# Substitutions in a nanobody against a Nocardioides WXG100 protein

The target is a WXG100 family type VII secretion target from an unclassified Nocardioides, possibly a single domain of it.

Target sequence: MNIRIDPARITSGADAIASRAADMAVRRLAIERSVDSLLTGWRGDAAAAFEAQWQEWRADADRVIDGLAASTDALRCARDDLSSGDVSVGETQDRIRGRLG

Starting nanobody, numbered sequentially along the chain: QVQLVESGGGLVQAGGSLRLSCAASGSILSIYNMGWYRQAPGKQRELVAVISSGGYTIYADSVEGRSTISSDNAKNTVYLQLSSLKPEDTAVYYCNAFKYGSGGFGIGDDYWGQGTQVTVSS

Here is the predicted structure of the unmutated complex.
Amino acid sequence: MNIRIDPARITSGADAIASRAADMAVRRLAIERSVDSLLTGWRGDAAAAFEAQWQEWRADADRVIDGLAASTDALRCARDDLSSGDVSVGETQDRIRGRLG
Amino acid sequence: QVQLVESGGGLVQAGGSLRLSCAASGSILSIYNMGWYRQAPGKQRELVAVISSGGYTIYADSVEGRSTISSDNAKNTVYLQLSSLKPEDTAVYYCNAFKYGSGGFGIGDDYWGQGTQVTVSS
């Protein structure tokens, strides 16, 4: 059985992922401001170690957010290909995998 | 190119209210997070409120409970309602648009308006 993907469902899924990525970015901003406040006036080896761990966490969070954003781009690209009459299921799936991968 | 235009600033008595507006060129609120920052004379610019494109909001402690950030995607406009205004709220208020997830930490895609003055008299 072939399951046809409705472009409106693709749009809805991409929008949901984009919304969560945007929420994560704003939550990360809130955490960054709390960390900056904590580090104000805090000095020593413990503060330096904490700041290093925070920078590493920040980089990881940005990679996750970038990955989610790439997923939404891939989904929207696939939707646009289906809307244009380029309906090769294999070709569309390859584009989605390339964007996600 | 995104252009942001703030309005709604002015002189207000302590205890009063203002609604600031930020109109964006183009339909960007579904993609960009929008924020309000302020800068008092001699101080660094500080966050007041941010709304994500998904509707999640954060507020600075100094305005929590007396401010509301909201958006109208049809008008491509973000609002900051301030109430119970205090003289320490006197500042230039700036609208900001940013997004994460396309080249990292919002750098390069950050846009700022020119600011609107809010002055709260005691």

Every structure and binding effect described here is a computed prediction, not a measurement.

## 1. G54H, G101K and G103Y

How would you describe the predicted impact of G54H, G101K and G103Y on binding?

Negative, most likely. In the starting design, the binder's Gly54 in CDR2 grazes the target's Ser19, Ala22 and Asp23, while Gly101 and Gly103 in CDR3 lie near the target's Asp66. With all three enlarged, the nanobody cannot be placed reliably on the target. Crowding or lost loop flexibility could be responsible.

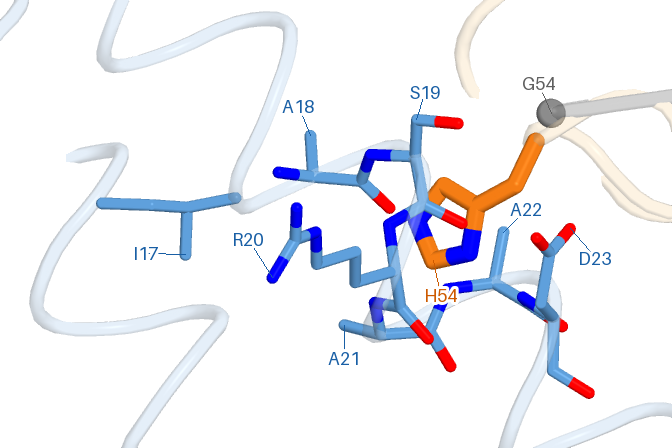
G54H overlaid on the earlier pose near the target's Ser19, Ala22 and Asp23, with the old side chain gray, the new one orange and target residues blue. In every panel, a dashed line is a polar contact in that particular model; the text counts only contacts that most of the models share.

## 2. G54D

Is the G54D variant predicted to hold on to the target more tightly?

Seemingly not; its grip loosens, and its position becomes uncertain. Changing the binder's Gly54 is therefore enough to do harm. Aspartate brings a negative charge near the target's Asp23, but simply having a side chain here may also be a problem.

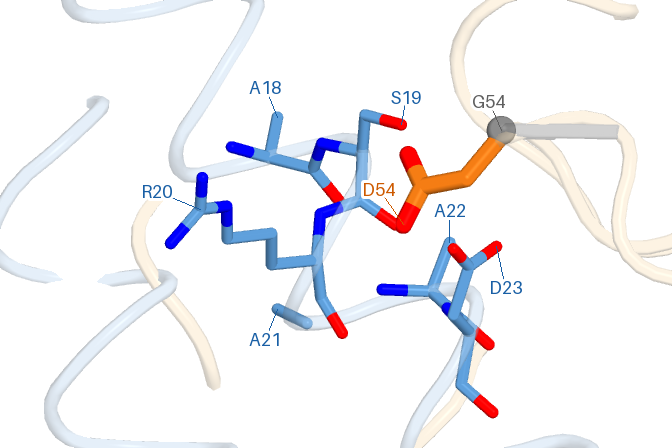
G54D overlaid on the earlier pose near the target's Ser19, Ala22 and Asp23.

## 3. Y56S

Should the Y56S variant be expected to bind less or more avidly than the best design so far?

Less avidly. The binder's Tyr56 in CDR2 rests against the target's Asp23, Val26 and Arg27, and with serine no dependable binding arrangement emerges. Serine keeps a hydroxyl but is probably too small to cover this stretch of helix.

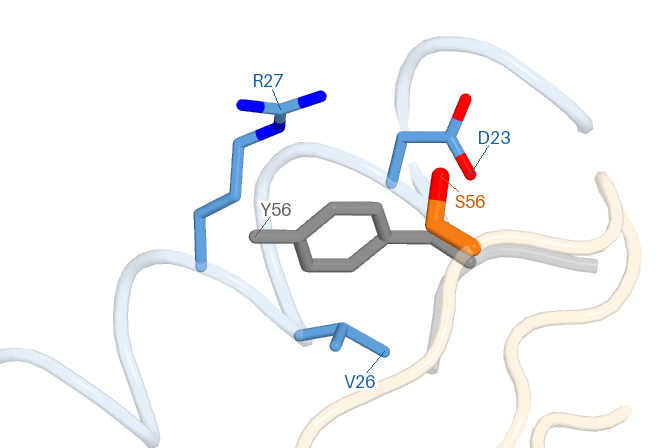
Y56S beside the target's Asp23, Val26 and Arg27.

## 4. Y56H

What would you expect Y56H to do to the strength of binding, if anything?

Probably weaken it. Histidine preserves a flat ring where the binder's Tyr56 meets the target's Asp23, Val26 and Arg27, yet the modelled complex is unreliable. Its ring is smaller and more polar, which suggests that this patch favors a broad hydrophobic face.

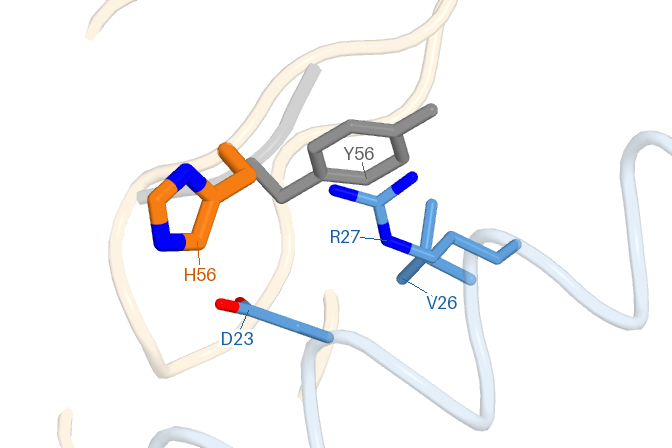
Y56H overlaid on the earlier pose beside the target's Asp23, Val26 and Arg27.

## 5. S52R, F98Y and G103A

What impact are S52R, F98Y and G103A predicted to have on binding?

A negative one, most likely, with no trustworthy pose. The binder's Ser52 in CDR2 nestles against the target's Ala22 and Val26 and hydrogen-bonds to Asp23. Arginine complements that aspartate in charge but may be too long for the space. The binder's Phe98 and Gly103 make only marginal contact, though their replacements could also contribute.

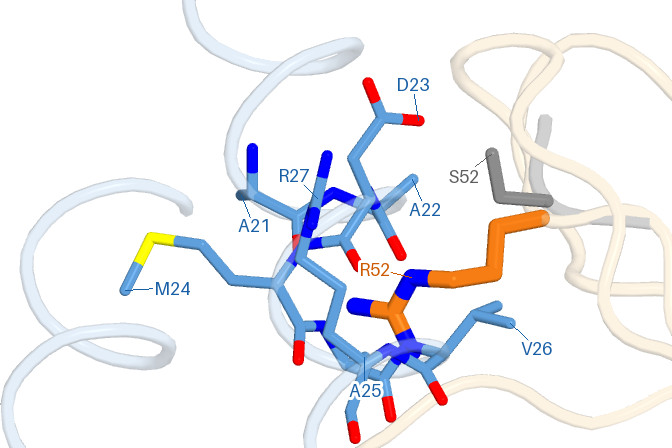
S52R overlaid on the earlier pose near the target's Ala22, Asp23 and Val26.

## 6. S53G, Y56S and G101D

Does the variant with S53G, Y56S and G101D grip the modelled target more tightly?

Seemingly not; its hold weakens and its placement is unclear. Y56S, already unfavorable alone, removes the ring lying on the target's Val26. The binder also gives up Ser53, near the target's Ala18 and Ala22, and gains an acid near the target's Asp66. The starting design remains the best so far.

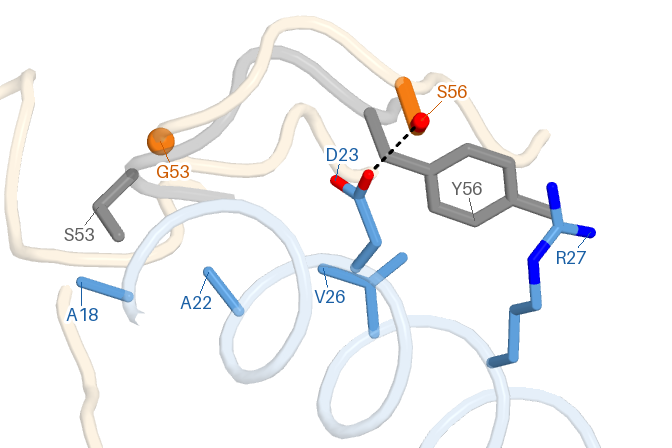
Y56S and S53G near the target's Ala18, Ala22, Asp23, Val26 and Arg27.

## 7. N33Y

Would you expect the N33Y variant to bind less or more avidly than the best design so far?

Far more avidly, and N33Y is carried forward. The binder's Asn33 in CDR1 touches the target's Ala22 and Val26, whereas tyrosine spreads across Ala25, Val26 and Leu29. A large ring plausibly suits these nonpolar residues better than a small polar amide does.

The change also reaches other binder residues. Tyr32 settles against the target's Ala21 and Ala22, and Tyr100 in CDR3 gains a hydrogen bond to the target's Asp66.

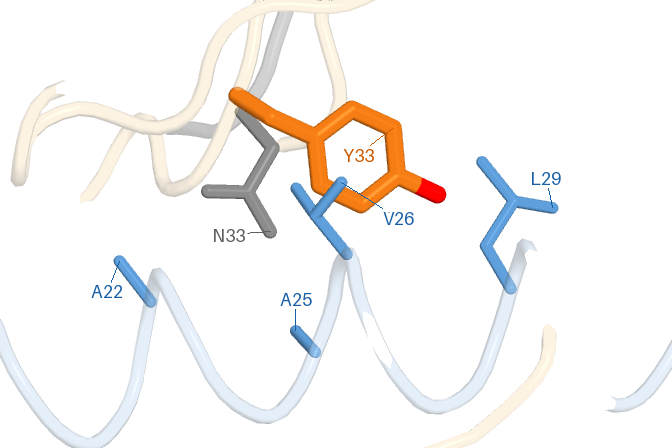
N33Y beside the target's Ala22, Ala25, Val26 and Leu29.

## 8. G54N

What, if anything, is G54N expected to do to binding strength?

Probably weaken it greatly. The binder's Gly54 now skims the target's Ser19, Arg20, Ala22 and Asp23, and asparagine leaves the complex poorly defined. Since asparagine is neutral, charge repulsion cannot be the whole story at this position. The loop may need glycine's small size or backbone freedom.

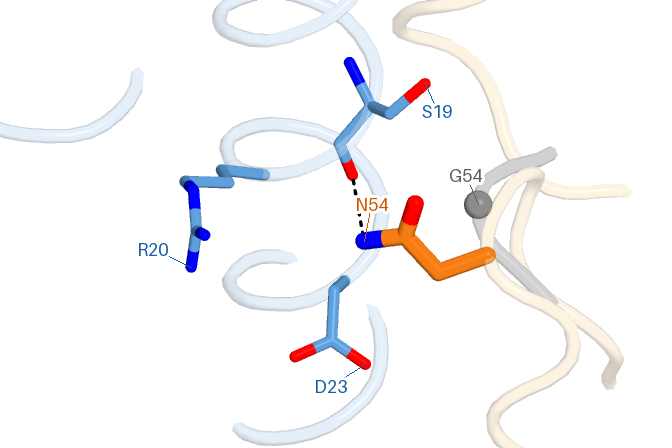
G54N near the target's Ser19, Arg20 and Asp23.

## 9. G54S

How would you describe the computed effect of G54S on binding?

Strongly negative, most likely. Where glycine only brushes the target, the binder's Ser54 contacts the target's Ser19 and hydrogen-bonds to Asp23. However, the bond between the binder's Tyr100 and the target's Asp66 disappears. Even a small side chain may shift how the nanobody sits, so a new local contact need not improve the whole interface.

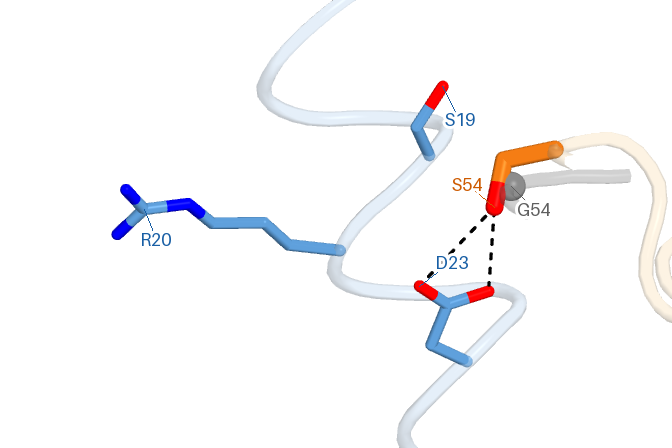
G54S near the target's Ser19, Arg20 and Asp23.

## 10. Y56F, Y100W and G101V

Is the variant with Y56F, Y100W and G101V predicted to hold the target more tightly?

Seemingly yes, and all three substitutions join N33Y in the best design so far. The binder's Phe56 keeps tyrosine's contacts with the target's Asp23, Val26 and Arg27, so the hydroxyl appears dispensable. Trp100 retains the hydrogen bond to the target's Asp66 and trades contact with Ala69 for a footing on Asp62, Ile65 and Asp66. Val101 only brushes that same Asp66.

Elsewhere in CDR3, the backbone of Gly103 gains a hydrogen bond to the target's Asp66, and Phe105 meets the target's Arg63. This variant alone cannot show which substitution provides the benefit.

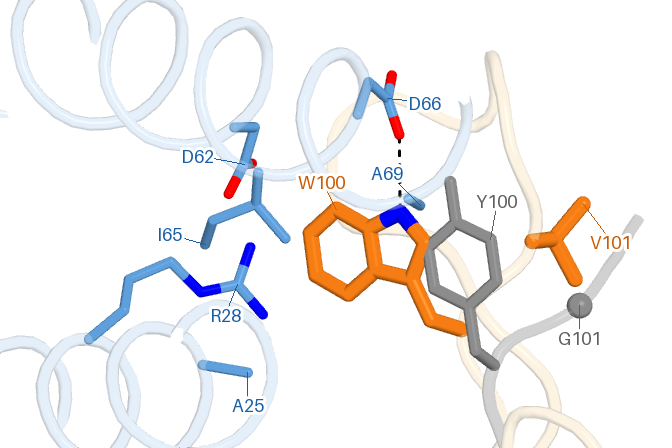
Y100W and G101V near the target's Asp62, Ile65, Asp66 and Ala69.

## 11. Y32G, G55D and F56P

With Y32G, G55D and F56P, is predicted binding less or more avid than in the best design so far?

Far less avid, with no reliable docking position. The binder loses the Tyr32 ring from the target's Ala21 and Ala22, and the Phe56 ring from Asp23, Val26 and Arg27. Proline may also distort CDR2, while the binder's new Asp55 could repel the target's Asp23. Their separate effects are unknown.

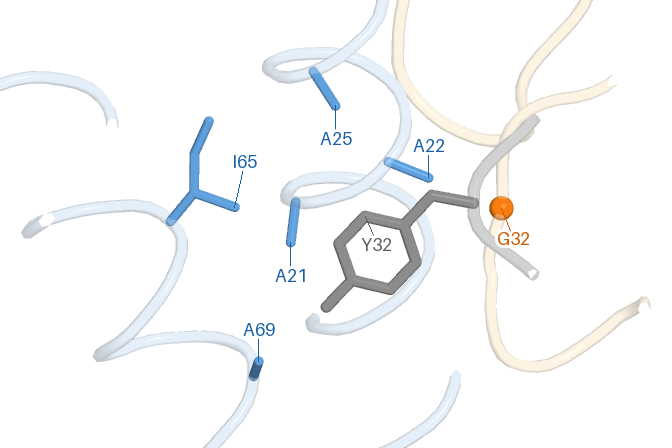
Y32G overlaid on the earlier pose near the target's Ala21, Ala22 and Ala25.

## 12. W100Y

What would you expect W100Y to do to the strength of binding?

Probably weaken it, so tryptophan stays. The binder's restored Tyr100 still hydrogen-bonds to the target's Asp66, but leans toward Ala69 and gives up Asp62 and Ile65. This reversal isolates a benefit of Trp100. Because both residues make the hydrogen bond, the advantage probably comes from the larger ring system covering Ile65 and its surroundings.

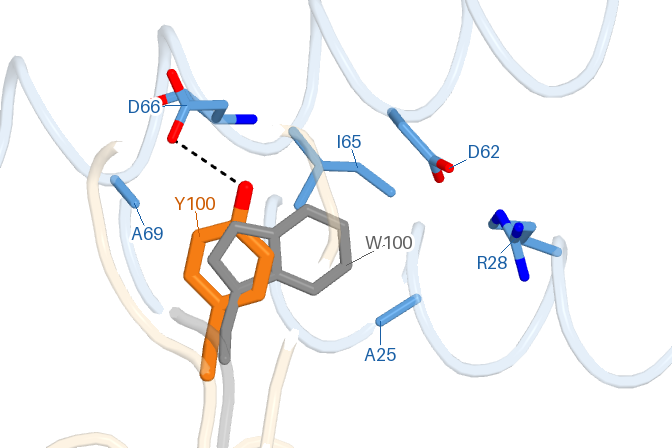
W100Y near the target's Asp62, Ile65, Asp66 and Ala69.

## 13. Y33E

How would you describe the predicted impact of Y33E?

Strongly negative, most likely. The binder's Tyr33 covers the target's Ala25, Val26 and Leu29, but glutamate makes no lasting contact, and the nanobody adopts a different pose. Burying a charge against nonpolar residues is costly, which fits the idea that this patch prefers a hydrophobic ring.

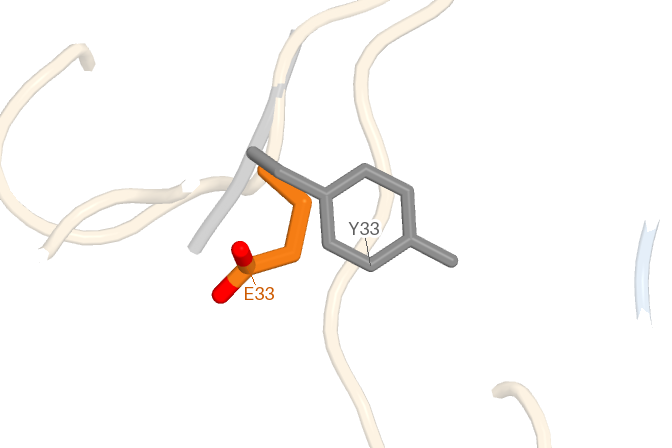
Y33E at its binder position, with the earlier binder overlaid on the variant's pose.

## 14. G54D, F56I and I58D

Does the variant with G54D, F56I and I58D hold on more tightly in the prediction?

Seemingly not; its grip loosens sharply, and no convincing complex forms. The binder's Ile58 in CDR2 lies against the target's Val26, Leu29 and Ala30, a poor setting for aspartate. F56I also removes the neighboring ring, and G54D is unfavorable alone in the starting design. The loss cannot be assigned to any one of them.

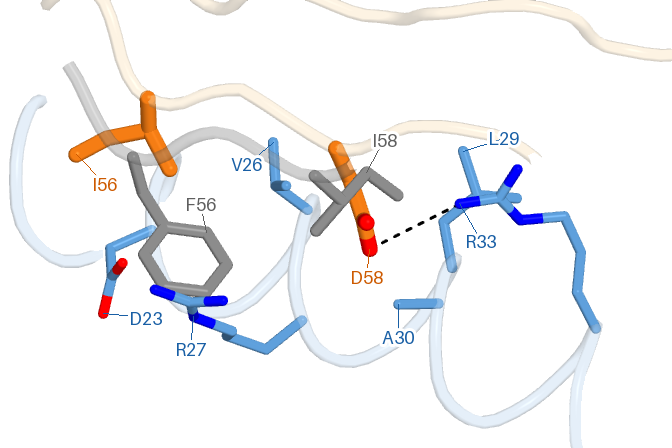
I58D and F56I near the target's Asp23, Val26, Arg27, Leu29 and Ala30.

## 15. Y33L, S52R and G106D

Should the variant with Y33L, S52R and G106D be expected to bind less or more avidly than the best design so far?

Far less avidly, and its pose is unresolved. Leucine keeps binder position 33 hydrophobic but offers less surface to the target's Ala25, Val26 and Leu29. Arginine replaces the compact Ser52 that bonds to the target's Asp23, and G106D adds an acid near the target's Arg28 and Asp62. Any of these could contribute.

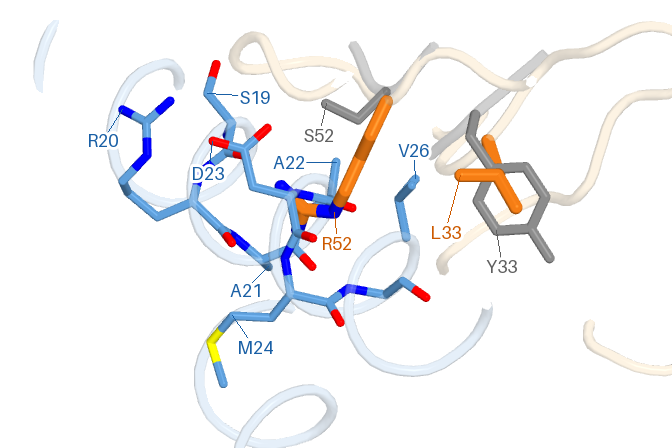
S52R and Y33L overlaid on the earlier pose near the target's Ala22, Asp23, Ala25 and Val26.

## 16. G54R, G103L and G106V

What are G54R, G103L and G106V predicted to do to binding strength, if anything?

Probably weaken it severely, leaving the nanobody's placement in doubt. Arginine puts bulk at binder position 54, where even serine is unfavorable. Leucine might disturb the backbone hydrogen bond from the binder's Gly103 to the target's Asp66, and valine at 106 could further restrict CDR3.

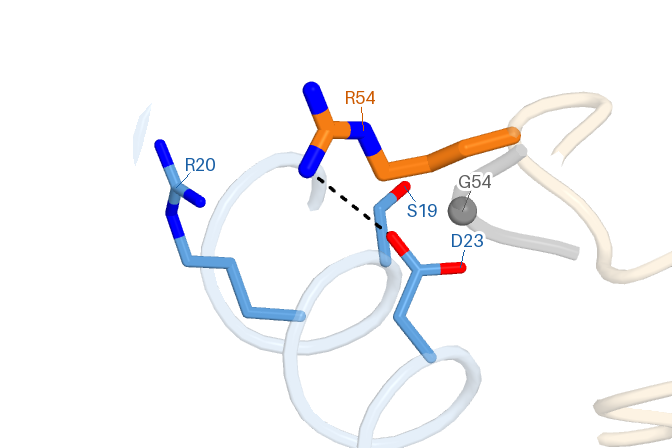
G54R near the target's Ser19, Arg20 and Asp23.

## 17. G106K

How would you describe the computed impact of G106K on binding?

Negligible, most likely, and the substitution is not kept. The binder's Gly106 makes only glancing contact with the target's Arg28 and Asp62, and lysine merely grazes Asp62. No salt bridge appears despite the opposite charges. This position probably lies at the rim, where a long side chain can point into solvent.

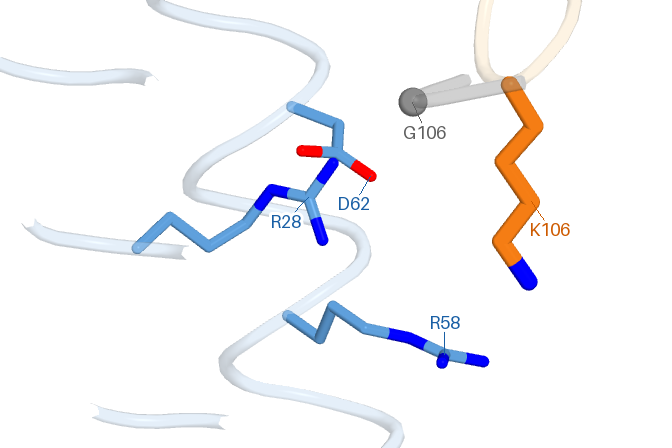
G106K near the target's Arg28, Arg58 and Asp62.

## 18. Y33F, S52T and I58K

Is the variant with Y33F, S52T and I58K predicted to grip the target more tightly?

Seemingly not; its hold is much weaker, with no dependable pose. All three binder positions contact the target's Val26. Lysine in place of Ile58 is a plausible culprit, since it brings charge to the target's Val26, Leu29 and Ala30. Yet losing the Tyr33 hydroxyl or adding a methyl group at position 52 could matter too.

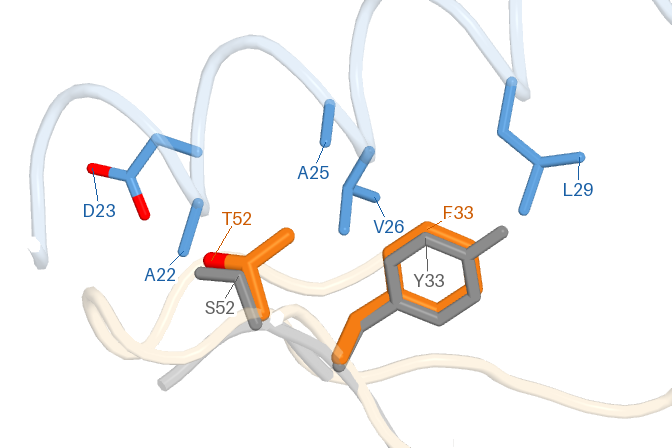
Y33F and S52T overlaid on the earlier pose near the target's Ala22, Asp23, Ala25, Val26 and Leu29.

## The best design and what this target favors

The best design overall is variant 10, carrying N33Y, Y56F, Y100W and G101V. It is predicted to bind far better than the starting nanobody, with moderate confidence in the modelled interface.

Final sequence: QVQLVESGGGLVQAGGSLRLSCAASGSILSIYYMGWYRQAPGKQRELVAVISSGGFTIYADSVEGRSTISSDNAKNTVYLQLSSLKPEDTAVYYCNAFKWVSGGFGIGDDYWGQGTQVTVSS

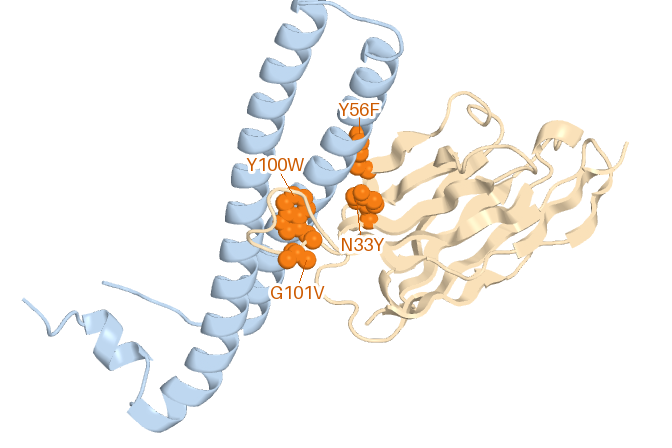
The whole final complex, with the target pale blue, the binder pale orange and side chains that differ from the start as orange spheres.

The predictions favor hydrophobic coverage of the target helix around Ala22, Ala25, Val26 and Leu29. On the binder, that means tyrosine at 33 and a broad aromatic ring, phenylalanine or tyrosine, at 56. The binder's Tyr32, Val50 and Ile58 extend this surface, and the compact Ser52 bonds to the target's Asp23, although none of these four is tested alone.

At the target's second patch, around Asp62, Ile65 and Asp66, the predictions favor tryptophan at binder position 100, which combines a wide ring system with a hydrogen bond. The binder's Gly103 backbone and Phe105 add contacts nearby, while position 106 tolerates lysine without benefit.

The predictions argue against replacing the binder's Gly54, putting a smaller polar residue at 56, or bringing charge to the nonpolar patch, as glutamate at 33 does.